# Shaping a minibinder for a copper-binding protein

The target is a copper-binding protein from Gammaproteobacteria.

Target sequence: MKKNFKIFSITLLVFLATFQAKAHHGYPQYNLGGEGMALHGKIVTYRISNPHSYMTLIVVDDAGEEEVWAIETTDTARGMRTKGFTPTTLQAGDEVTMMVAPALNGDRTAVFRSVELADGTILPASGQ

Starting binder: SEAEELIKEFKDYFDNIENIEDEEDAKDAEIQVENLFKRYASDPENKELIELLKIEFKERLKARLAYLKSQ

In silico complex, binder last:
């Protein structure tokens, strides 16, 4: 029984550590203080949702290789609508230029800042 | 397979129904999930699967909206 108590204690400690890694504010994994970066690519997915919306973008690098980028927004679904986004603002296959704040660790993930559509419209509009 | 890809994409929309906060959120989700189905509808082997997923989405969405009205 003493060996089982030590195993239980280690398991509980690991479990508590995972809880403490949960439910933090902000986006510390992203370079939010930097200039950001432009991604020139093709929309694969675009989902308006709560608490945040999501997009995936295929970017072709200088070697001709496809890179898949996973982008999240900081706005709720209502916030996206207020900024002028509709469920069809972006569609699979759309060529766009997207400004993002990339992950600090080099993963192809980023926080959404803005998008320029094919007609030259930039969303969100200035002041939003 | 194509059907597995459809189910994976659909699951994202389906699981997000619990986060719908109003009728406008629901309208957005319906438009986007219908666009998902249109992308897979060109293969007639997906037809029966799409019809089943439409039923599941509609029933779950109806339940969510009823819950929100009861708040």
């Amino acid at each position: 029984m003493k060996k089982n108590f030590k195993i239980f204690s280690i398991t509980l400690l690991v479990f508590l550590a995972t809880f403490q890694a949960k439910a933090h504010h902000g986006y510390p994994q992203y370079n939010l203080g930097g200039e950001g970066m432009a991604l020139h690519g093709k929309i694969v997915t675009y989902r308006i949702s709560n608490p945040h919306s999501y997009m995936t973008l295929i970017v072709v690098d200088d070697a001709g290789e496809e890179e898949v980028w996973a982008i999240e927004t900081t706005d709720t679904a209502r916030g996206m609508r207020t900024k002028g986004f509709t469920p069809t603002t972006l569609q699979a296959g759309d060529e766009v230029t997207m400004m993002v704040a990339p992950a600090l660790n080099g993963d192809r993930t980023a926080v959404f800042r803005s998008v320029e559509l094919a007609d030259g419209t930039i969303l969100p509009a200035s002041g939003q | 397979s194509e059907a597995e890809e459809l189910i994976k994409e659909f699951k994202d929309y389906f699981d997000n129904i619990e986060n719908i906060e109003d009728e406008e959120d629901a309208k957005d989700a319906e438009i986007q999930v219908e666009n998902l189905f249109k992308r897979y509808a060109s293969d007639p082997e997906n037809k029966e699967l799409i019809e089943l997923l439409k039923i599941e989405f509609k029933e779950r969405l109806k339940a969510r909206l009823a819950y929100l009205k009861s708040q």

Every structure here is a computed model, and every binding outcome is a prediction drawn from those models, not a measurement.

## The second helix and the loop before it

Binder Glu24 rests against target Arg81, while binder Gln32 hydrogen-bonds to the target backbone at Tyr46, Ile48 and Pro87. Do Glu24Gln and Gln32Trp improve recognition of the target?

Result: No, predicted recognition is far worse, and the starting design remains the parent, the design to beat. The variant has no reliable placement, perhaps because tryptophan cannot reproduce glutamine's backbone bonds.

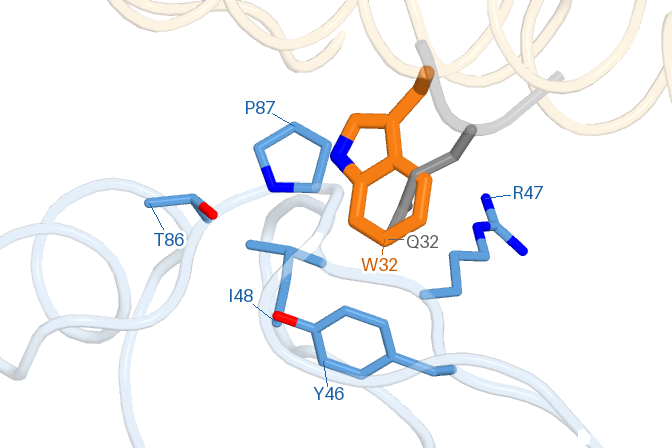
Gln32Trp near target Tyr46, Ile48 and Pro87, with the old side chain gray, the new one orange and target residues blue. These views use one predicted model apiece and draw its polar contacts as dashes; the description keeps to bonds found in a majority of the models.

Binder Asp25 hydrogen-bonds to target Asn50 and forms a salt bridge with target Arg81; binder Arg39 grazes target Ala92. Does the binder bind better with Asp25Tyr and Arg39Phe?

Result: No, it is predicted to bind much worse. No convincing complex forms, plausibly because tyrosine removes a charge that complements Arg81.

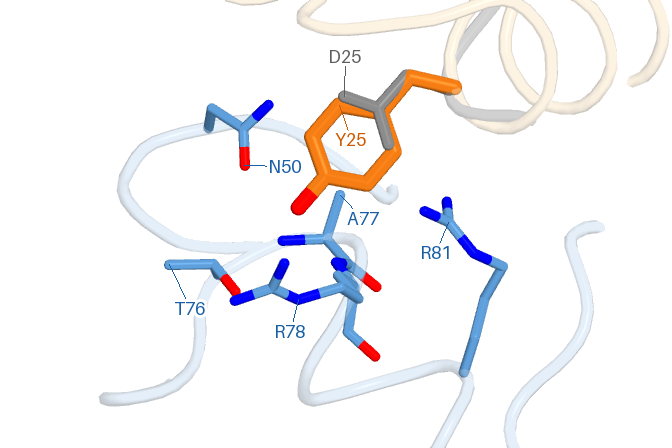
Asp25Tyr overlaid on the parent's pose, near target Asn50 and Arg81.

Binder Ile20, in the loop, brushes Asp25's partner, target Asn50. Do Ile20Leu and Asp25Glu do anything to binding at all?

Result: Yes, they strengthen predicted binding, and this variant becomes the parent. Leu20 still brushes Asn50; the longer Glu25 keeps its hydrogen bond but trades Arg81 for packing against target Ala77. Binder Glu24 now pairs with Arg81, binder Asp12 meets target Arg47, and binder Tyr13 bonds to the target's Tyr46 backbone. These indirect gains may explain the improvement.

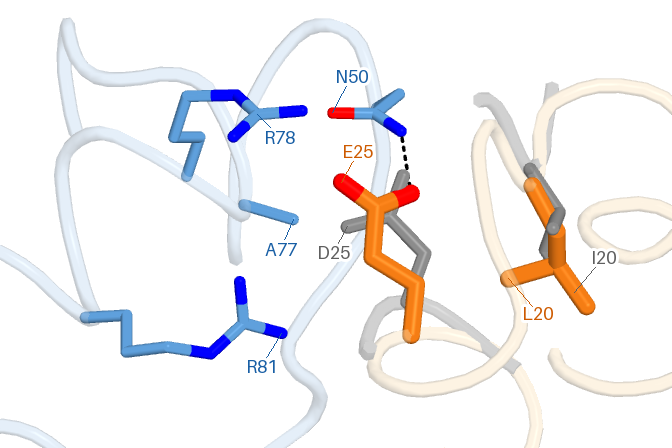
Asp25Glu and Ile20Leu near target Asn50, Ala77 and Arg81.

Binder Asp22 and Glu24 form salt bridges with target Arg78 and Arg81, respectively. Is binding worse or better with Asp22Glu and Glu24Ser?

Result: Far worse, by prediction. The binder's position becomes uncertain; lengthening one acid and removing another may spoil the match to these arginines.

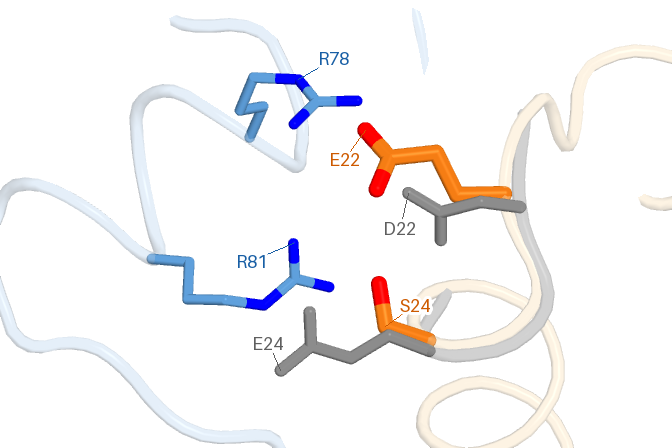
Glu24Ser and Asp22Glu on the parent's pose, beside target Arg78 and Arg81.

Binder Asn19 bonds through its backbone to target Asn50, and binder Asp28 pairs with target Arg81 while touching target Pro87. Do Asn19Arg and Asp28Asn leave binding intact?

Result: No, they severely impair modelled binding. No dependable arrangement emerges. Adding positive charge and removing negative charge probably suits this arginine-rich surface poorly.

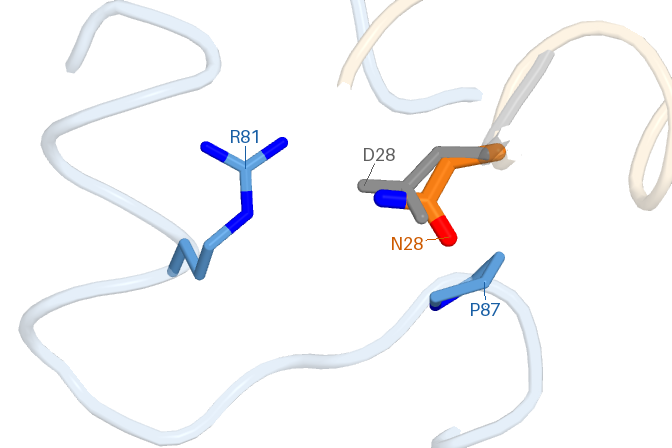
Asp28Asn on the parent's pose, beside target Arg81 and Pro87.

Binder Glu24 and Asp28 each offer a carboxylate to target Arg81. Do Glu24Trp and Asp28Leu improve recognition?

Result: No, computed recognition worsens sharply. The variant cannot be placed with confidence, likely because hydrophobic side chains cannot replace salt bridges.

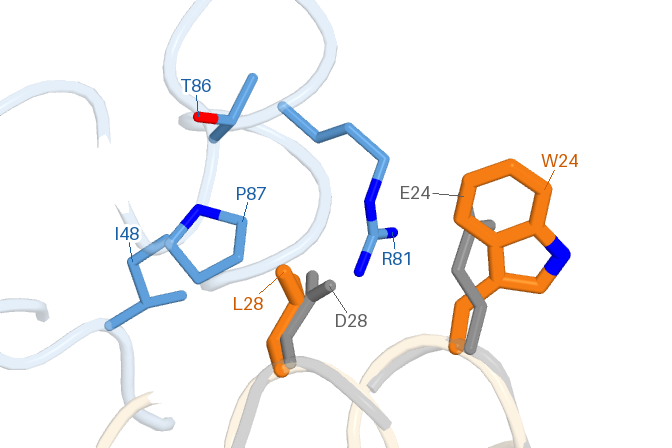
Glu24Trp and Asp28Leu on the parent's pose, near target Arg81 and Pro87.

Binder Glu25 contacts target Asn50 and Ala77, a helical turn from Asp28's bridge to target Arg81. Does the binder bind better with Glu25Asp and Asp28Tyr?

Result: No, predicted binding is far worse, with no trustworthy pose. The starting design accommodates Asp25, so suspicion falls on the bulky, uncharged Tyr28.

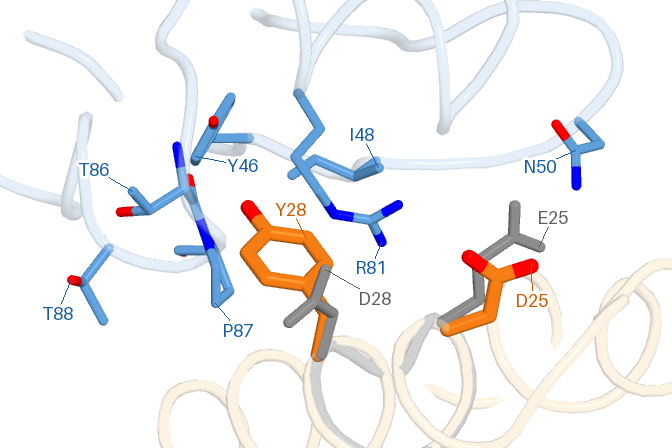
Asp28Tyr and Glu25Asp on the parent's pose, near target Asn50, Arg81 and Pro87.

Binder Glu21 skims target Asn50, to which binder Glu25 hydrogen-bonds. Do Glu21Lys and Glu25Gln affect binding at all?

Result: Yes, they greatly weaken modelled binding, leaving the complex unresolved. Glutamine can still hydrogen-bond, so the shift toward positive charge is a likelier cause.

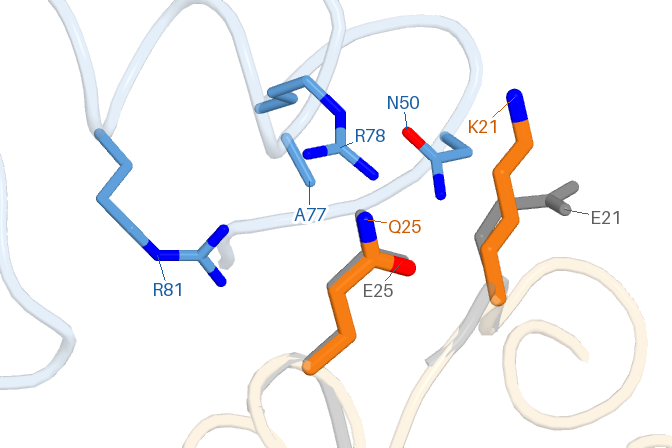
Glu25Gln and Glu21Lys on the parent's pose, near target Asn50, Arg78 and Arg81.

## The helices along target Tyr46 to Asn50

Binder Tyr13 lies against target Arg47 and bonds to the target's Tyr46 backbone; binder Asn19's backbone holds target Asn50. Is binding worse or better with Tyr13Ile and Asn19Asp?

Result: Much worse, in the prediction. Asp19 keeps its backbone bond and gains a salt bridge to target Lys22, but Ile13 scarcely reaches Arg47 and loses the Tyr46 bond. Binder Gln32 also loses its bonds to target Tyr46 and Pro87. The losses apparently outweigh the gains.

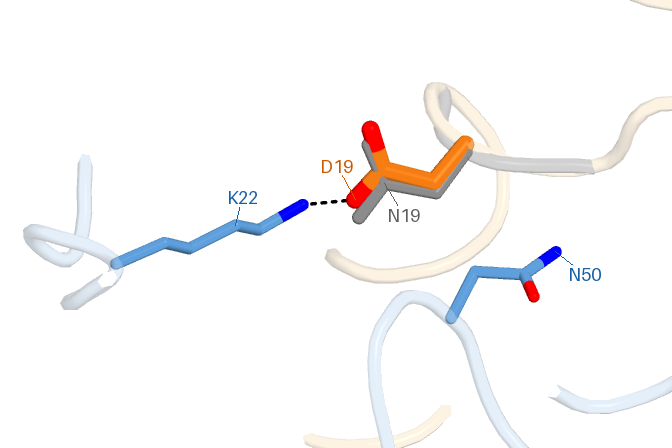
Asn19Asp near target Lys22 and Asn50, with the parent overlaid on the new pose.

The parent retains Tyr13 against target Tyr46 and Arg47, and Asp28 against target Arg81 and Pro87. Do Tyr13Trp and Asp28Phe leave binding intact?

Result: No, predicted binding suffers badly, and no credible placement remains. Aromatic bulk presumably cannot replace the hydroxyl and carboxylate.

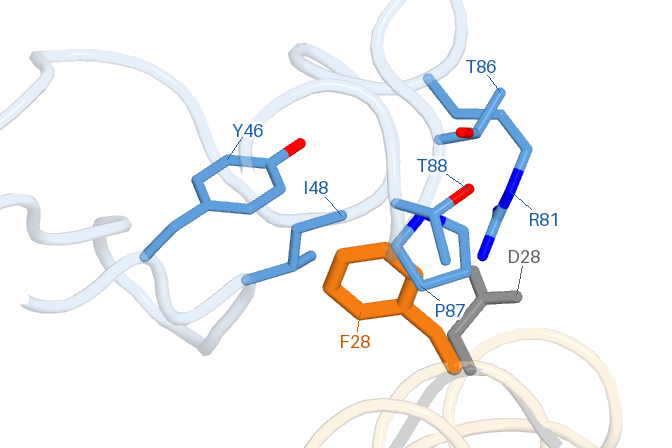
Asp28Phe on the parent's pose, near target Arg81 and Pro87.

Binder Glu25 touches target Asn50 and Ala77, whereas Glu56, on the binder's third helix, has no consistent partner. Do Glu25Asp and Glu56Ala improve recognition?

Result: No, predicted recognition worsens. Asp25 keeps Asn50 and regains target Arg81, while Ala56 stays unengaged. Binder Glu24 loses its salt bridge, Tyr13 its hydrogen bond, and Asn16 its packing against target Ser49. Those losses may matter, but neither substitution can be blamed alone.

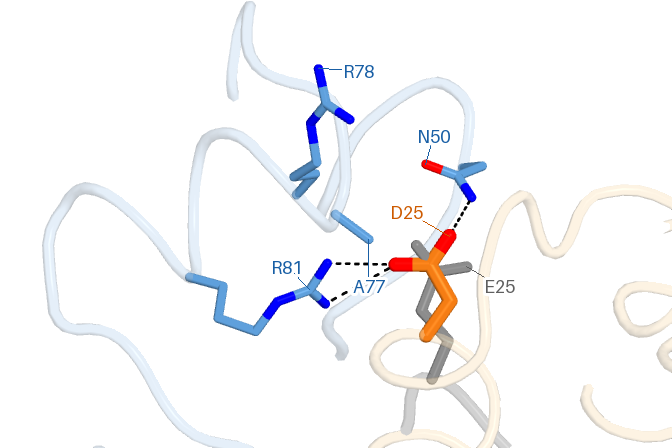
Glu25Asp near target Asn50, Ala77 and Arg81.

Binder Asp12 leans on target Arg47, and binder Gln32 bonds to the target backbone at Tyr46, Ile48 and Pro87. Does the binder bind better with Asp12Gln and Gln32Val?

Result: No, it is expected to bind far worse. Its position is uncertain, probably because valine lacks glutamine's reach and hydrogen-bonding amide.

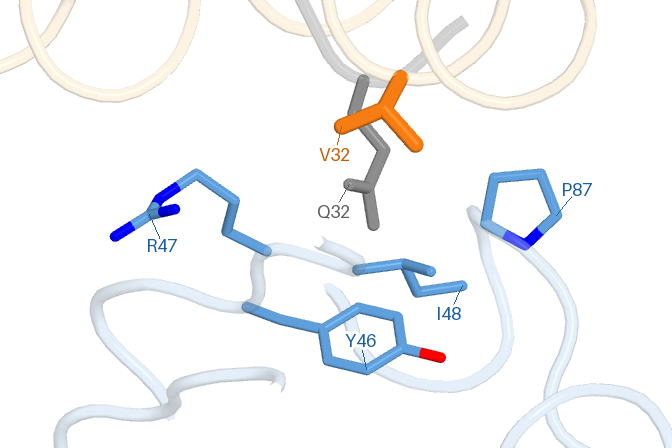
Gln32Val on the parent's pose, near target Tyr46, Ile48 and Pro87.

Binder Asn19 holds target Asn50 through its backbone, while binder Arg39 lightly contacts target Val44 and Ala92. Do Asn19Asp and Arg39Leu do anything to binding?

Result: Yes, they weaken computed binding greatly. Asp19 retains the backbone bond, Leu39 has no lasting contact, and binder Tyr13 loses its hydrogen bond, although binder Asp12 gains a bridge to target Arg47. These modest changes do not explain so large a drop.

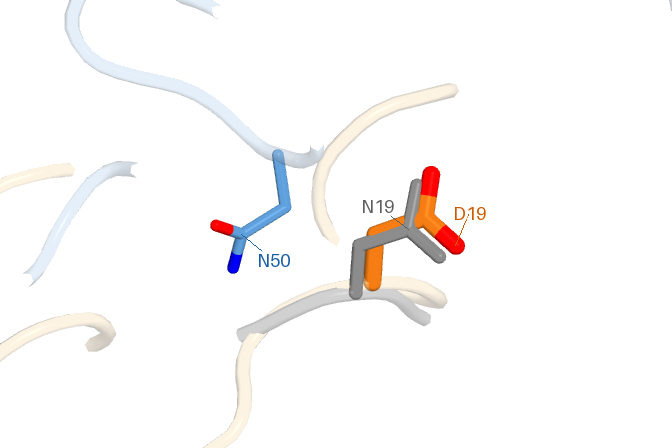
Asn19Asp beside target Asn50, with the parent overlaid on the new pose.

Binder Leu20 only grazes target Asn50, as binder Arg39 does target Val44 and Ala92. Is binding worse or better with Leu20Phe and Arg39Glu?

Result: Far worse, as modelled, with no reliable complex. Such light contacts offer little explanation; added loop bulk or charge reversal could be responsible.

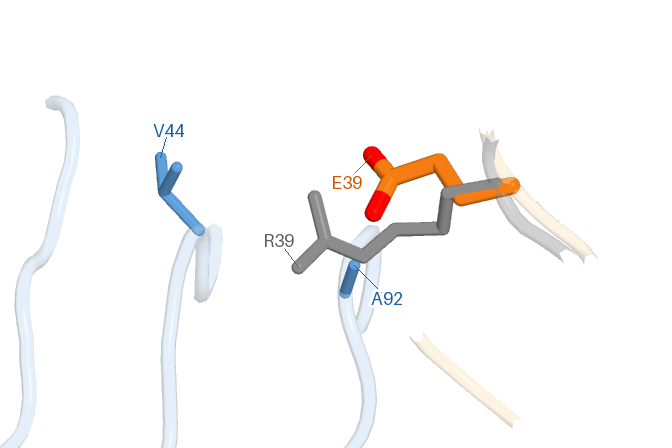
Arg39Glu on the parent's pose, near target Val44 and Ala92.

Binder Asn16 touches target Ser49 and bonds to the target's Asn50 backbone; binder Glu25 contacts target Asn50 and Ala77. Do Asn16Asp and Glu25Asp leave binding intact?

Result: Yes, and predicted binding improves, making this variant the parent. Asp16 forms a salt bridge with target Arg47, and Asp25 engages target Asn50 and Arg81, although binder Glu24 loses its bridge and Gln32 its bonds to target Tyr46 and Pro87. Since Glu25Asp also appears in losing variants, Asp16's new charge pair is a plausible, though unisolated, contributor.

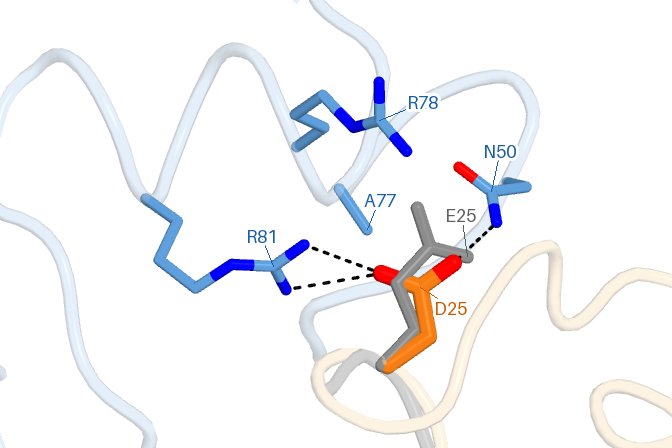
Glu25Asp near target Asn50 and Arg81, with the previous parent overlaid on the new pose.

## The main site and the target's N-terminal segment

Binder Phe14 rests on target Leu16. Binder Gln32 bonds to the target's Ile48 backbone and touches target Pro87. Do Phe14Leu and Gln32Met improve recognition?

Result: No, modelled recognition worsens. The binder shifts, Leu14 loses contact, and Met32 nestles against target Arg47, Ile48 and Pro87 without hydrogen bonding. Packing alone may be insufficient here, though losing phenylalanine could also contribute.

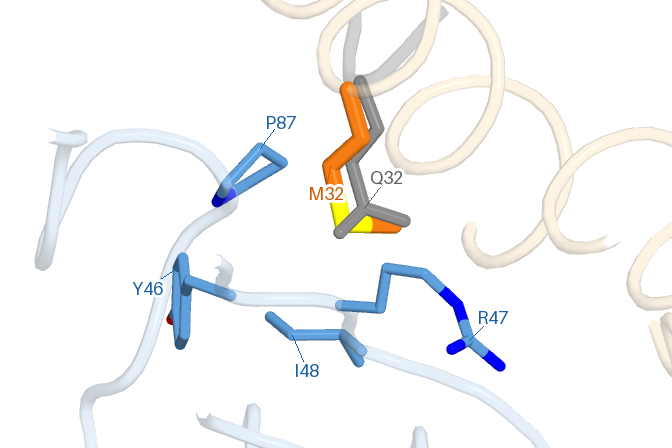
Gln32Met near target Arg47, Ile48 and Pro87.

Binder Asp22 now pairs with target Arg78 and Arg81, and binder Glu56 lies against target Leu13 and Leu16. Does the binder bind better with Asp22Tyr and Glu56Tyr?

Result: No, predicted binding is much worse. No clear placement emerges, plausibly because tyrosine cannot maintain the loop's salt bridges.

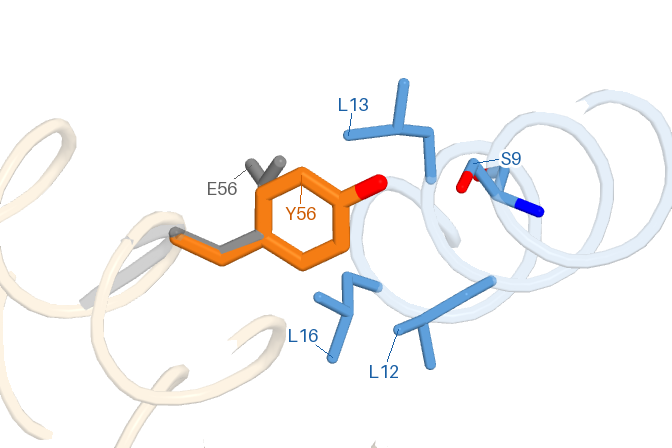
Glu56Tyr on the parent's pose, near target Leu13 and Leu16.

Binder Lys11 touches target Phe15 and bonds to the target's Thr18 backbone; binder Leu20 brushes target Asn50. Do Lys11Arg and Leu20Gln do anything to binding at all?

Result: Yes, they strengthen predicted binding, and both are kept. Arg11 merely grazes target Ala17, and Gln20 target Asn50, but binder Gln32 recovers its bonds to the target backbone at Tyr46 and Pro87. The benefit may therefore be indirect.

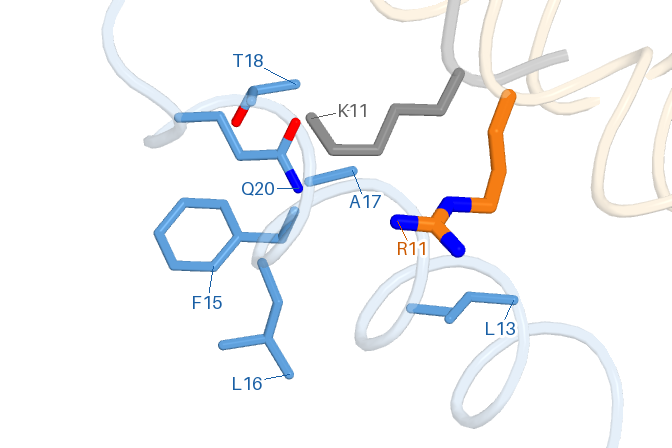
Lys11Arg near target Phe15, Ala17 and Thr18.

## The whole interface

This last variant is the best overall, predicted to bind far better than the start, with a confidently modelled interface. It carries Lys11Arg, Asn16Asp and Ile20Gln, with position 25 back at aspartate.

Final binder: SEAEELIKEFRDYFDDIENQEDEEDAKDAEIQVENLFKRYASDPENKELIELLKIEFKERLKARLAYLKSQ

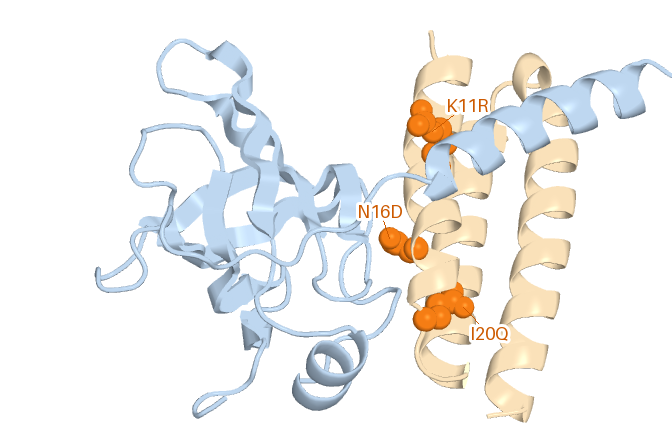
The final complex, with the target pale blue, the binder pale orange and side chains that differ from the start as orange spheres.

What does this target want? The predictions favor acids facing its arginines: binder Asp12 and Asp16 at target Arg47, binder Asp22 at target Arg78 and Arg81, and binder Glu24, Asp25 and Asp28 around Arg81. Position 25 accepts either acid, depending on the accompanying substitutions.

They also favor precise hydrogen bonds. Binder Gln32 offers an amide to the target backbone at Tyr46, Ile48 and Pro87, binder Tyr13 bonds to Tyr46 while lying against target Arg47, and binder Asn19 holds target Asn50. Binder Ile31 and Arg39 add packing against target Pro87 and Ala92, respectively.

Because the substitutions come in pairs, individual roles remain inferences. Still, the predictions disfavor trading the arginine-facing acids for neutral or bulky residues, making position 32 hydrophobic, and replacing binder Tyr13, Asn19 or Arg39.